Biochemist: The target is xanthine phosphoribosyltransferase from Chloroflexota: MRQEVLTWMDVDKLVDELLPQIRGSFDSMLMITRGGLVPGGILAEALDIRHVLTAAVRFPEMEEKMLAWPTFLQFPEDELLRGRRVLIVDDVWGSARTINTVRGRVESAGSYPAVAVLHYKPAESLFKSKKPDYFAAVTDAFIVYPWETHRKMTDVRLVEPLPS

The starting minibinder is: QELEEELEKLRKAIEKLRKALEEFERQRDENGMDEQDFQVAVNIYRELLEDLEDQAEELEAKIAAQQ

Predicted structure:
Amino acid sequence: MRQEVLTWMDVDKLVDELLPQIRGSFDSMLMITRGGLVPGGILAEALDIRHVLTAAVRFPEMEEKMLAWPTFLQFPEDELLRGRRVLIVDDVWGSARTINTVRGRVESAGSYPAVAVLHYKPAESLFKSKKPDYFAAVTDAFIVYPWETHRKMTDVRLVEPLPS
Amino acid sequence: QELEEELEKLRKAIEKLRKALEEFERQRDENGMDEQDFQVAVNIYRELLEDLEDQAEELEAKIAAQQ
Repeated sequence: MRQEVLTWMDVDKLVDELLPQIRGSFDSMLMITRGGLVPGGILAEALDIRHVLTAAVRFPEMEEKMLAWPTFLQFPEDELLRGRRVLIVDDVWGSARTINTVRGRVESAGSYPAVAVLHYKPAESLFKSKKPDYFAAVTDAFIVYPWETHRKMTDVRLVEPLPS
Repeated sequence: QELEEELEKLRKAIEKLRKALEEFERQRDENGMDEQDFQVAVNIYRELLEDLEDQAEELEAKIAAQQ
């Protein structure tokens, strides 16, 4: 699989491509952690969306990804979502298990979601009949965003077991 | 031949997913999951199953059209 390492300038271009597509009025944003936090923050500021929420879903590691079931680690109360037009944000539509689980949960709260991502990877999607409502680019590459490489090197990252 | 091979892979995936979904639903009380979250998860995997079945149907039609 080819790897593409992006700069902040590349992200700016992706956002510039994405923003004009988002023409509807959204009164809330739901950022999927972690991938949605940086692009969501950029979009929330650009779109002047002040009601910003987060969702965290975990899938256990299993050989067969289709067999893994979600755990909602954190999700907003239904009353914060009910009747609202919610823009769900993540960085990549890959397998889309998390995105579609979150979308379903938002719908079950009586909300009207749409999905925005920076990259859409249709070849990786488990949901072939679905796609993001808004996306900046289509790719089959593994994407490394600039915020994924701006980590400070702390002692926590140097975890080699000490000999006993 | 390629289409038939893809169809066979798809049918195996469908069978695995059906069995997993039945087992998950059977284990409802053991999962400790909130009922709303459980129903959302079940619905998502039912949608995935329907999507795979639709893909298989399309492939079957393509194979039939080549004959």

Structural biologist: All structures and outcomes here are computed predictions, with no binding measured.

Biochemist: The binder's Asp51, on helix 2, hydrogen-bonds to the backbone of target Lys128 and Ser129 and rests against Lys128. Explain what D51Y does to binding.

Structural biologist: It is predicted to impair binding severely. No reliable pose emerges, so I can only infer that tyrosine fits poorly against this loop.

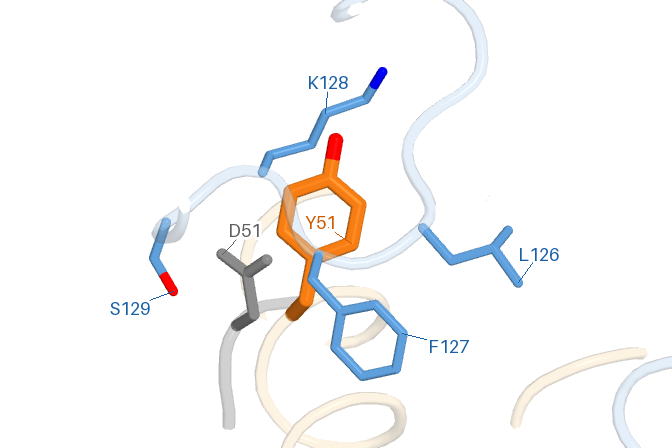
D51Y, with the old side chain gray, the new one orange, and target Leu126, Phe127, Lys128 and Ser129 blue. These views use one predicted model apiece and draw its polar contacts as dashes; a bond that most other predictions lack is treated as absent in the text.

Biochemist: Would the binder bind better or worse after D51A, which trims that same loop-binding aspartate?

Structural biologist: Worse, the prediction says. Ala51 only grazes target Leu126, the hydrogen bonds vanish, and binder Gln55 leaves target Lys128. A small residue also suffers, which suggests the carboxylate itself matters.

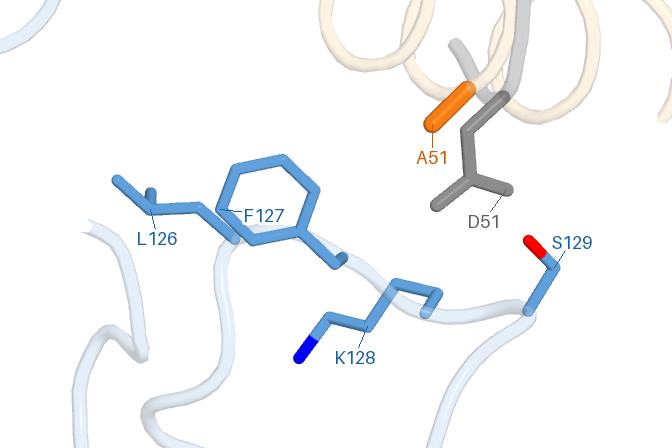
D51A beside target residues Leu126 to Ser129.

Biochemist: Binder Gln55, on helix 2, leans on target Lys128. Would the Q55E variant bind better or worse than the best design so far?

Structural biologist: Neither; predicted binding is about the same, so Gln55 stays. Glu55 finds no lasting partner, and binder Asp51 stops packing against that lysine. Those contacts seem to contribute little.

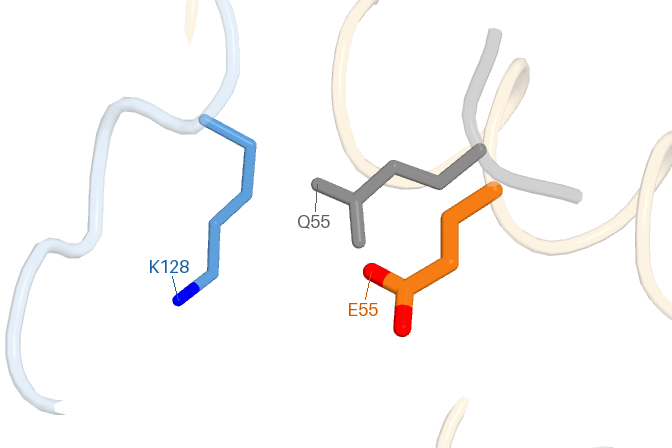
Q55E with target Lys128.

Biochemist: What's the verdict on D51N, which turns the aspartate holding the target's loop backbone into an amide?

Structural biologist: Unfavorable: weaker predicted binding. Asn51 hydrogen-bonds to target Ser129 but loses the backbone bonds. With size nearly unchanged, the loop probably prefers aspartate's charge and two acceptor oxygens.

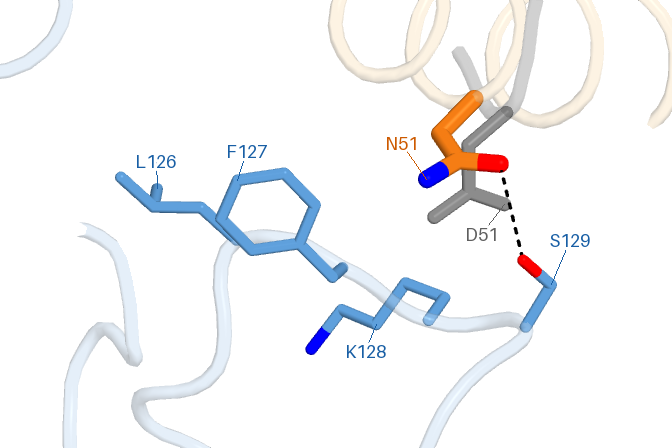
D51N near target Lys128 and Ser129.

Biochemist: Binder Ile44, on helix 2, touches target Asn100, Thr101 and Phe127. Explain what I44T does.

Structural biologist: It leaves modelled binding essentially unchanged and isn't kept. Thr44 loses Thr101 but still meets the other two, which apparently suffices.

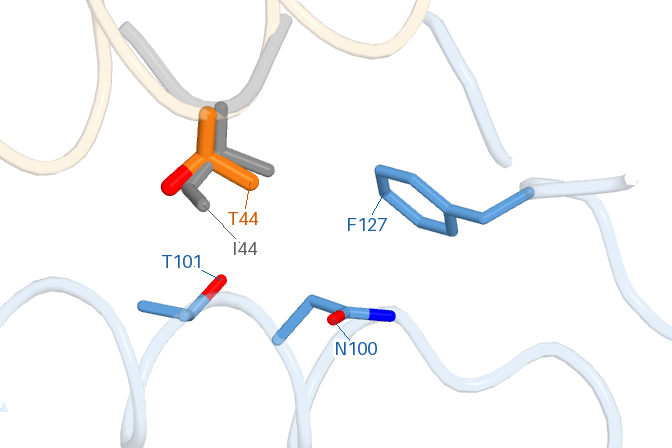
I44T among target Asn100, Thr101 and Phe127.

Biochemist: Binder Ala41, also on helix 2, sits against target Trp69 and Pro70. Is binding better or worse after A41H?

Structural biologist: Worse, as modelled. His41 keeps both contacts and hydrogen-bonds to the Pro70 backbone, while binder Asp51 gains a bond to target Ser129. However, binder Asp37 loses target Phe72. The larger ring may disturb the fit by more than the extra bonds repay.

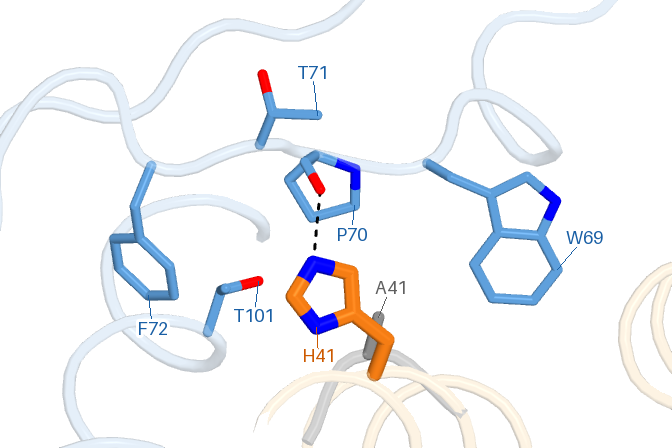
A41H with target Trp69, Pro70 and Phe72.

Biochemist: Early in helix 2, binder Gln36 hydrogen-bonds to target Asp78, Arg105 and Ser108. Would the Q36E variant bind better or worse?

Structural biologist: It is expected to bind worse than the best design so far. Glu36 forms a salt bridge with Arg105 and still bonds to Ser108, but puts negative charge near Asp78. That repulsion may outweigh the bridge. Binder Asp51 also loses its backbone bond to target Ser129, and binder Gln55 its contact with target Lys128.

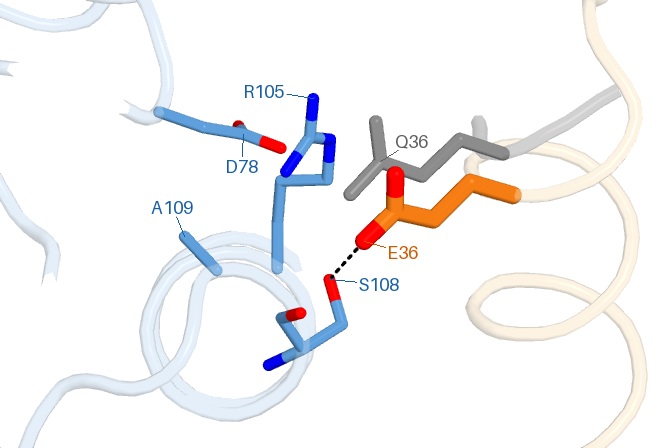
Q36E among target Asp78, Arg105 and Ser108.

Biochemist: On helix 1, binder Phe24 lies against target Trp69. What's the verdict on F24L?

Structural biologist: Unfavorable: computed binding weakens. The binder's placement is too uncertain to read contacts from, though leucine may lack the reach or flat surface to cover the tryptophan.

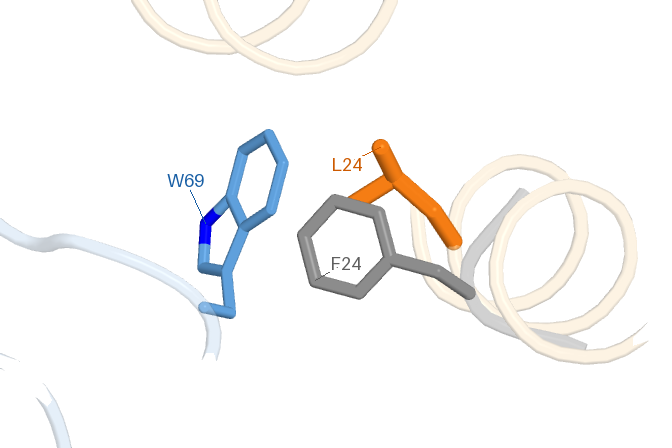
F24L beside target Trp69.

Biochemist: Binder Val40, on helix 2, nestles against Gly104 and Arg105 of a target helix. Explain what V40S does.

Structural biologist: It impairs predicted binding. Ser40 touches target Phe72 and Arg105 but leaves Gly104. Binder Leu21, Gln36 and Ile44 lose contacts with target Trp69, Ser108 and Thr101, respectively. Valine's methyl groups probably fill the shallow space over the glycine better than a small polar group.

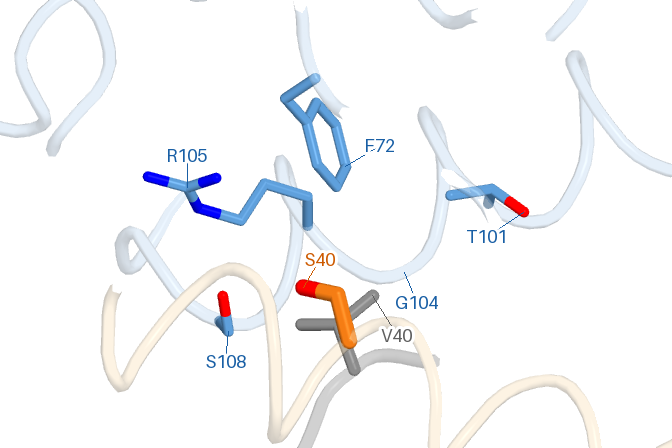
V40S with target Phe72, Gly104 and Arg105.

Biochemist: Would binding be better or worse after V40Y, replacing that valine over the target's glycine with a ring?

Structural biologist: Far worse in the prediction, with no dependable pose. Tyrosine is probably too large for a spot where two helices approach so closely.

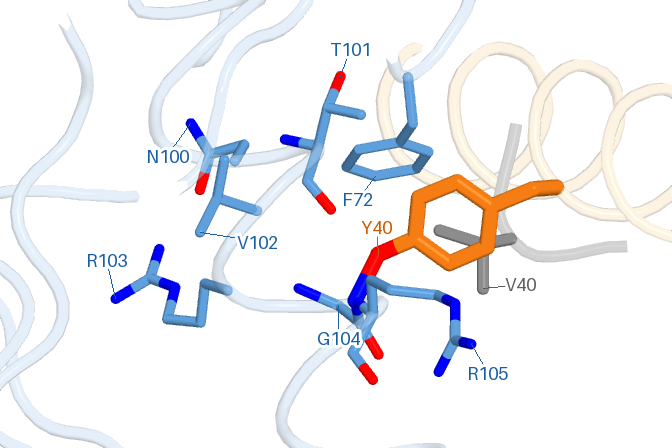
V40Y with target Phe72 and residues Asn100 to Arg105.

Biochemist: Binder Tyr45, on helix 2, contacts target Met66 and Trp69 and hydrogen-bonds to the Ala68 backbone. Would the Y45W variant bind better or worse?

Structural biologist: Neither; it is predicted to bind similarly and isn't adopted. Trp45 keeps only Trp69, and binder Gln55 leaves target Lys128. Meanwhile, binder Lys16 gains a salt bridge to target Glu64, and binder Leu17 meets target Leu67, perhaps offsetting the losses.

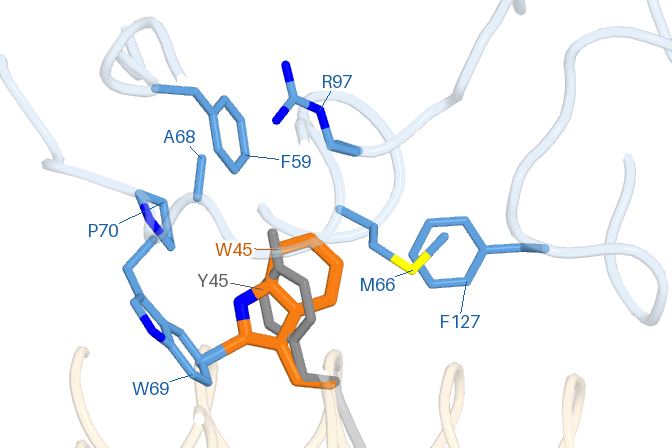
Y45W near target Met66, Ala68 and Trp69.

Biochemist: Further along helix 2, binder Leu52 touches target Met66. What's the verdict on L52F?

Structural biologist: Indifferent: no real change in computed binding, so leucine stays. Phe52 touches the same methionine, suggesting that either hydrophobic side chain serves.

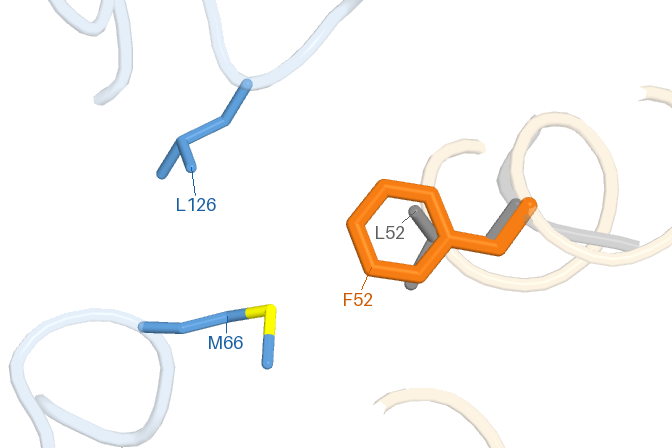
L52F with target Met66 and Leu126.

Biochemist: Back to binder Phe24, against target Trp69. Explain what F24R does.

Structural biologist: It greatly enhances predicted binding, and this becomes the best design so far. Arg24 still lies against Trp69, which gains binder Phe38 as a neighbor and loses binder Leu21. Arginine's long chain and flat, charged tip could make a cation–π interaction with the indole, an inferred advantage that neither phenylalanine nor leucine offers.

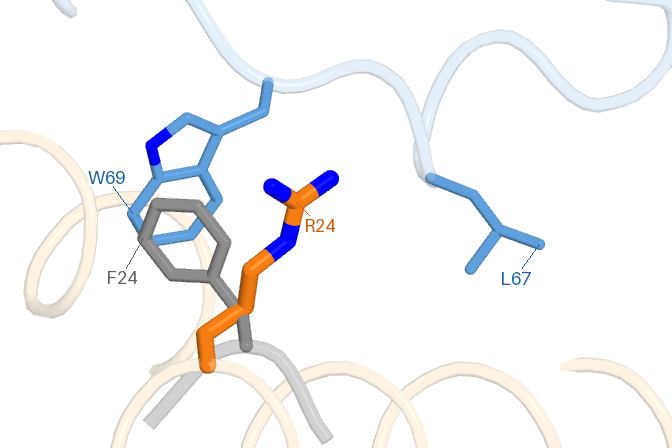
F24R beside target Leu67 and Trp69.

Biochemist: With F24R carried forward, binder Leu48 on helix 2 sits among target Met66, Leu126 and Phe127. Is binding better or worse after L48G?

Structural biologist: Much worse, as modelled. Gly48 merely brushes Met66 and Phe127, although binder Leu17 now reaches that methionine. Removing the side chain likely hollows out a hydrophobic cluster, and glycine may also loosen the helix.

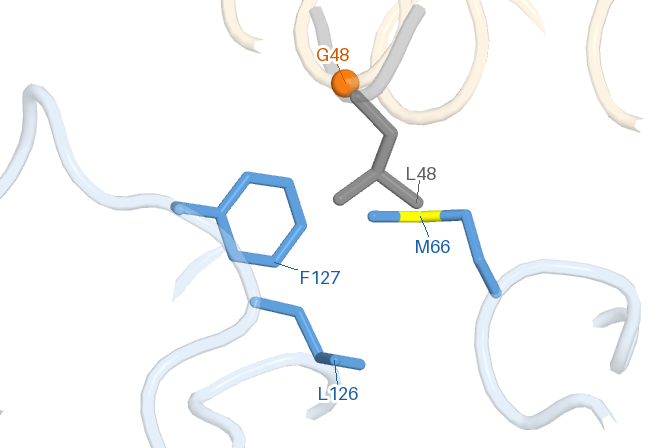
L48G among target Met66, Leu126 and Phe127.

Biochemist: Would the L48F variant, enlarging the leucine between those three target residues, bind better or worse than the best design so far?

Structural biologist: Worse, by prediction. Phe48 retains target Met66 and Leu126 but loses Phe127. Shape seems to matter here, with branched leucine fitting better than a rigid ring.

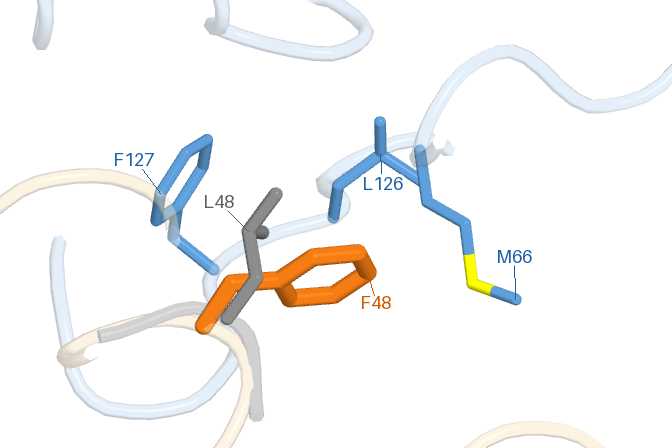
L48F with target Met66, Leu126 and Phe127.

Biochemist: What's the verdict on A41S, at the binder alanine against target Trp69 and Pro70?

Structural biologist: Unfavorable: weaker expected binding. Ser41 has the same neighbors, so the contacts don't explain it. Burying a hydroxyl without a partner is one possible cost.

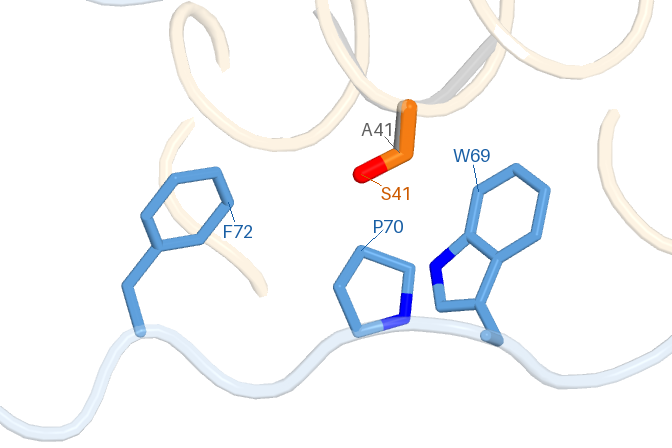
A41S near target Trp69, Pro70 and Phe72.

Biochemist: In the best design so far, binder Tyr45 touches target Leu67 and Trp69 and hydrogen-bonds to the Leu67 backbone. Explain what Y45K does.

Structural biologist: It enhances predicted binding, and the mutation is kept. Lys45 touches the same two residues but bonds instead to the backbone of target Met66 and Ala68, while binder Phe38 leaves Trp69. Lysine's carbon chain probably preserves the packing while its amino group reaches two carbonyls, which neither tyrosine nor tryptophan manages here.

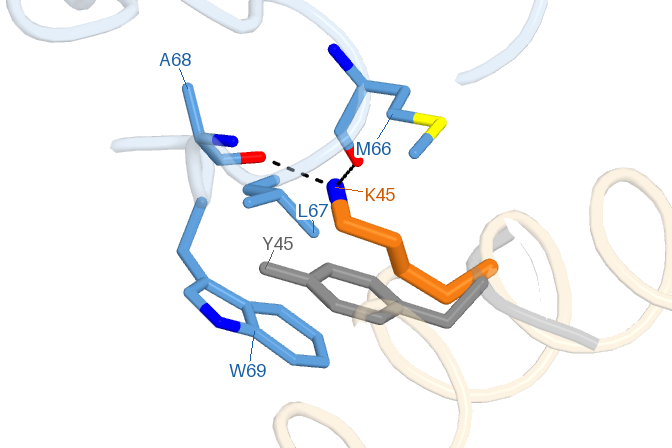
Y45K with target Met66, Leu67, Ala68 and Trp69.

Biochemist: Which design is best overall?

Structural biologist: F24R+Y45K, which has a confidently modelled interface and is predicted to bind far better than the start: QELEEELEKLRKAIEKLRKALEERERQRDENGMDEQDFQVAVNIKRELLEDLEDQAEELEAKIAAQQ

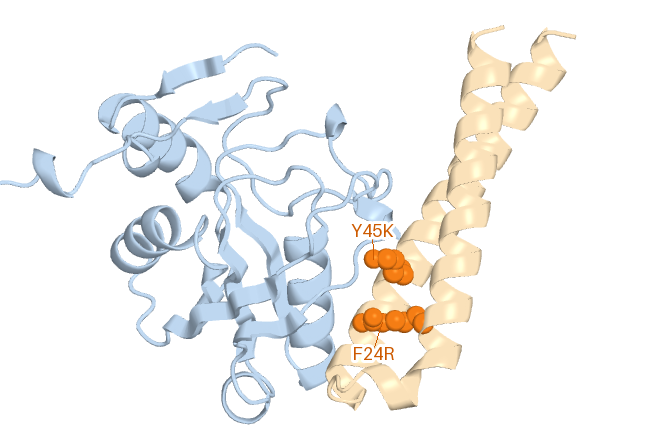
The final complex, with the target pale blue, the binder pale orange and the F24R+Y45K side chains as orange spheres.

Biochemist: What does this target want from a binder?

Structural biologist: The predictions favor a closely fitted helix 2, with binder Val40 over target Gly104, Ala41 against target Trp69 and Pro70, and Leu48 among target Met66, Leu126 and Phe127. Polar anchors flank that core: neutral Gln36 near target Asp78, and charged Asp51 on the backbone of target Lys128 and Ser129. Around the target's Trp69 loop, they favor long, positive side chains, namely Arg24 and Lys45.

Binder Asp37 and Glu47 form salt bridges with target Arg105 and Lys130, though no variant tests them. Binder positions 44, 52 and 55 each tolerate the one substitution tried. The predictions argue against rings or serine at 40 and 41, glycine or phenylalanine at 48, leucine at 24, glutamate at 36, and giving up the aspartate at 51.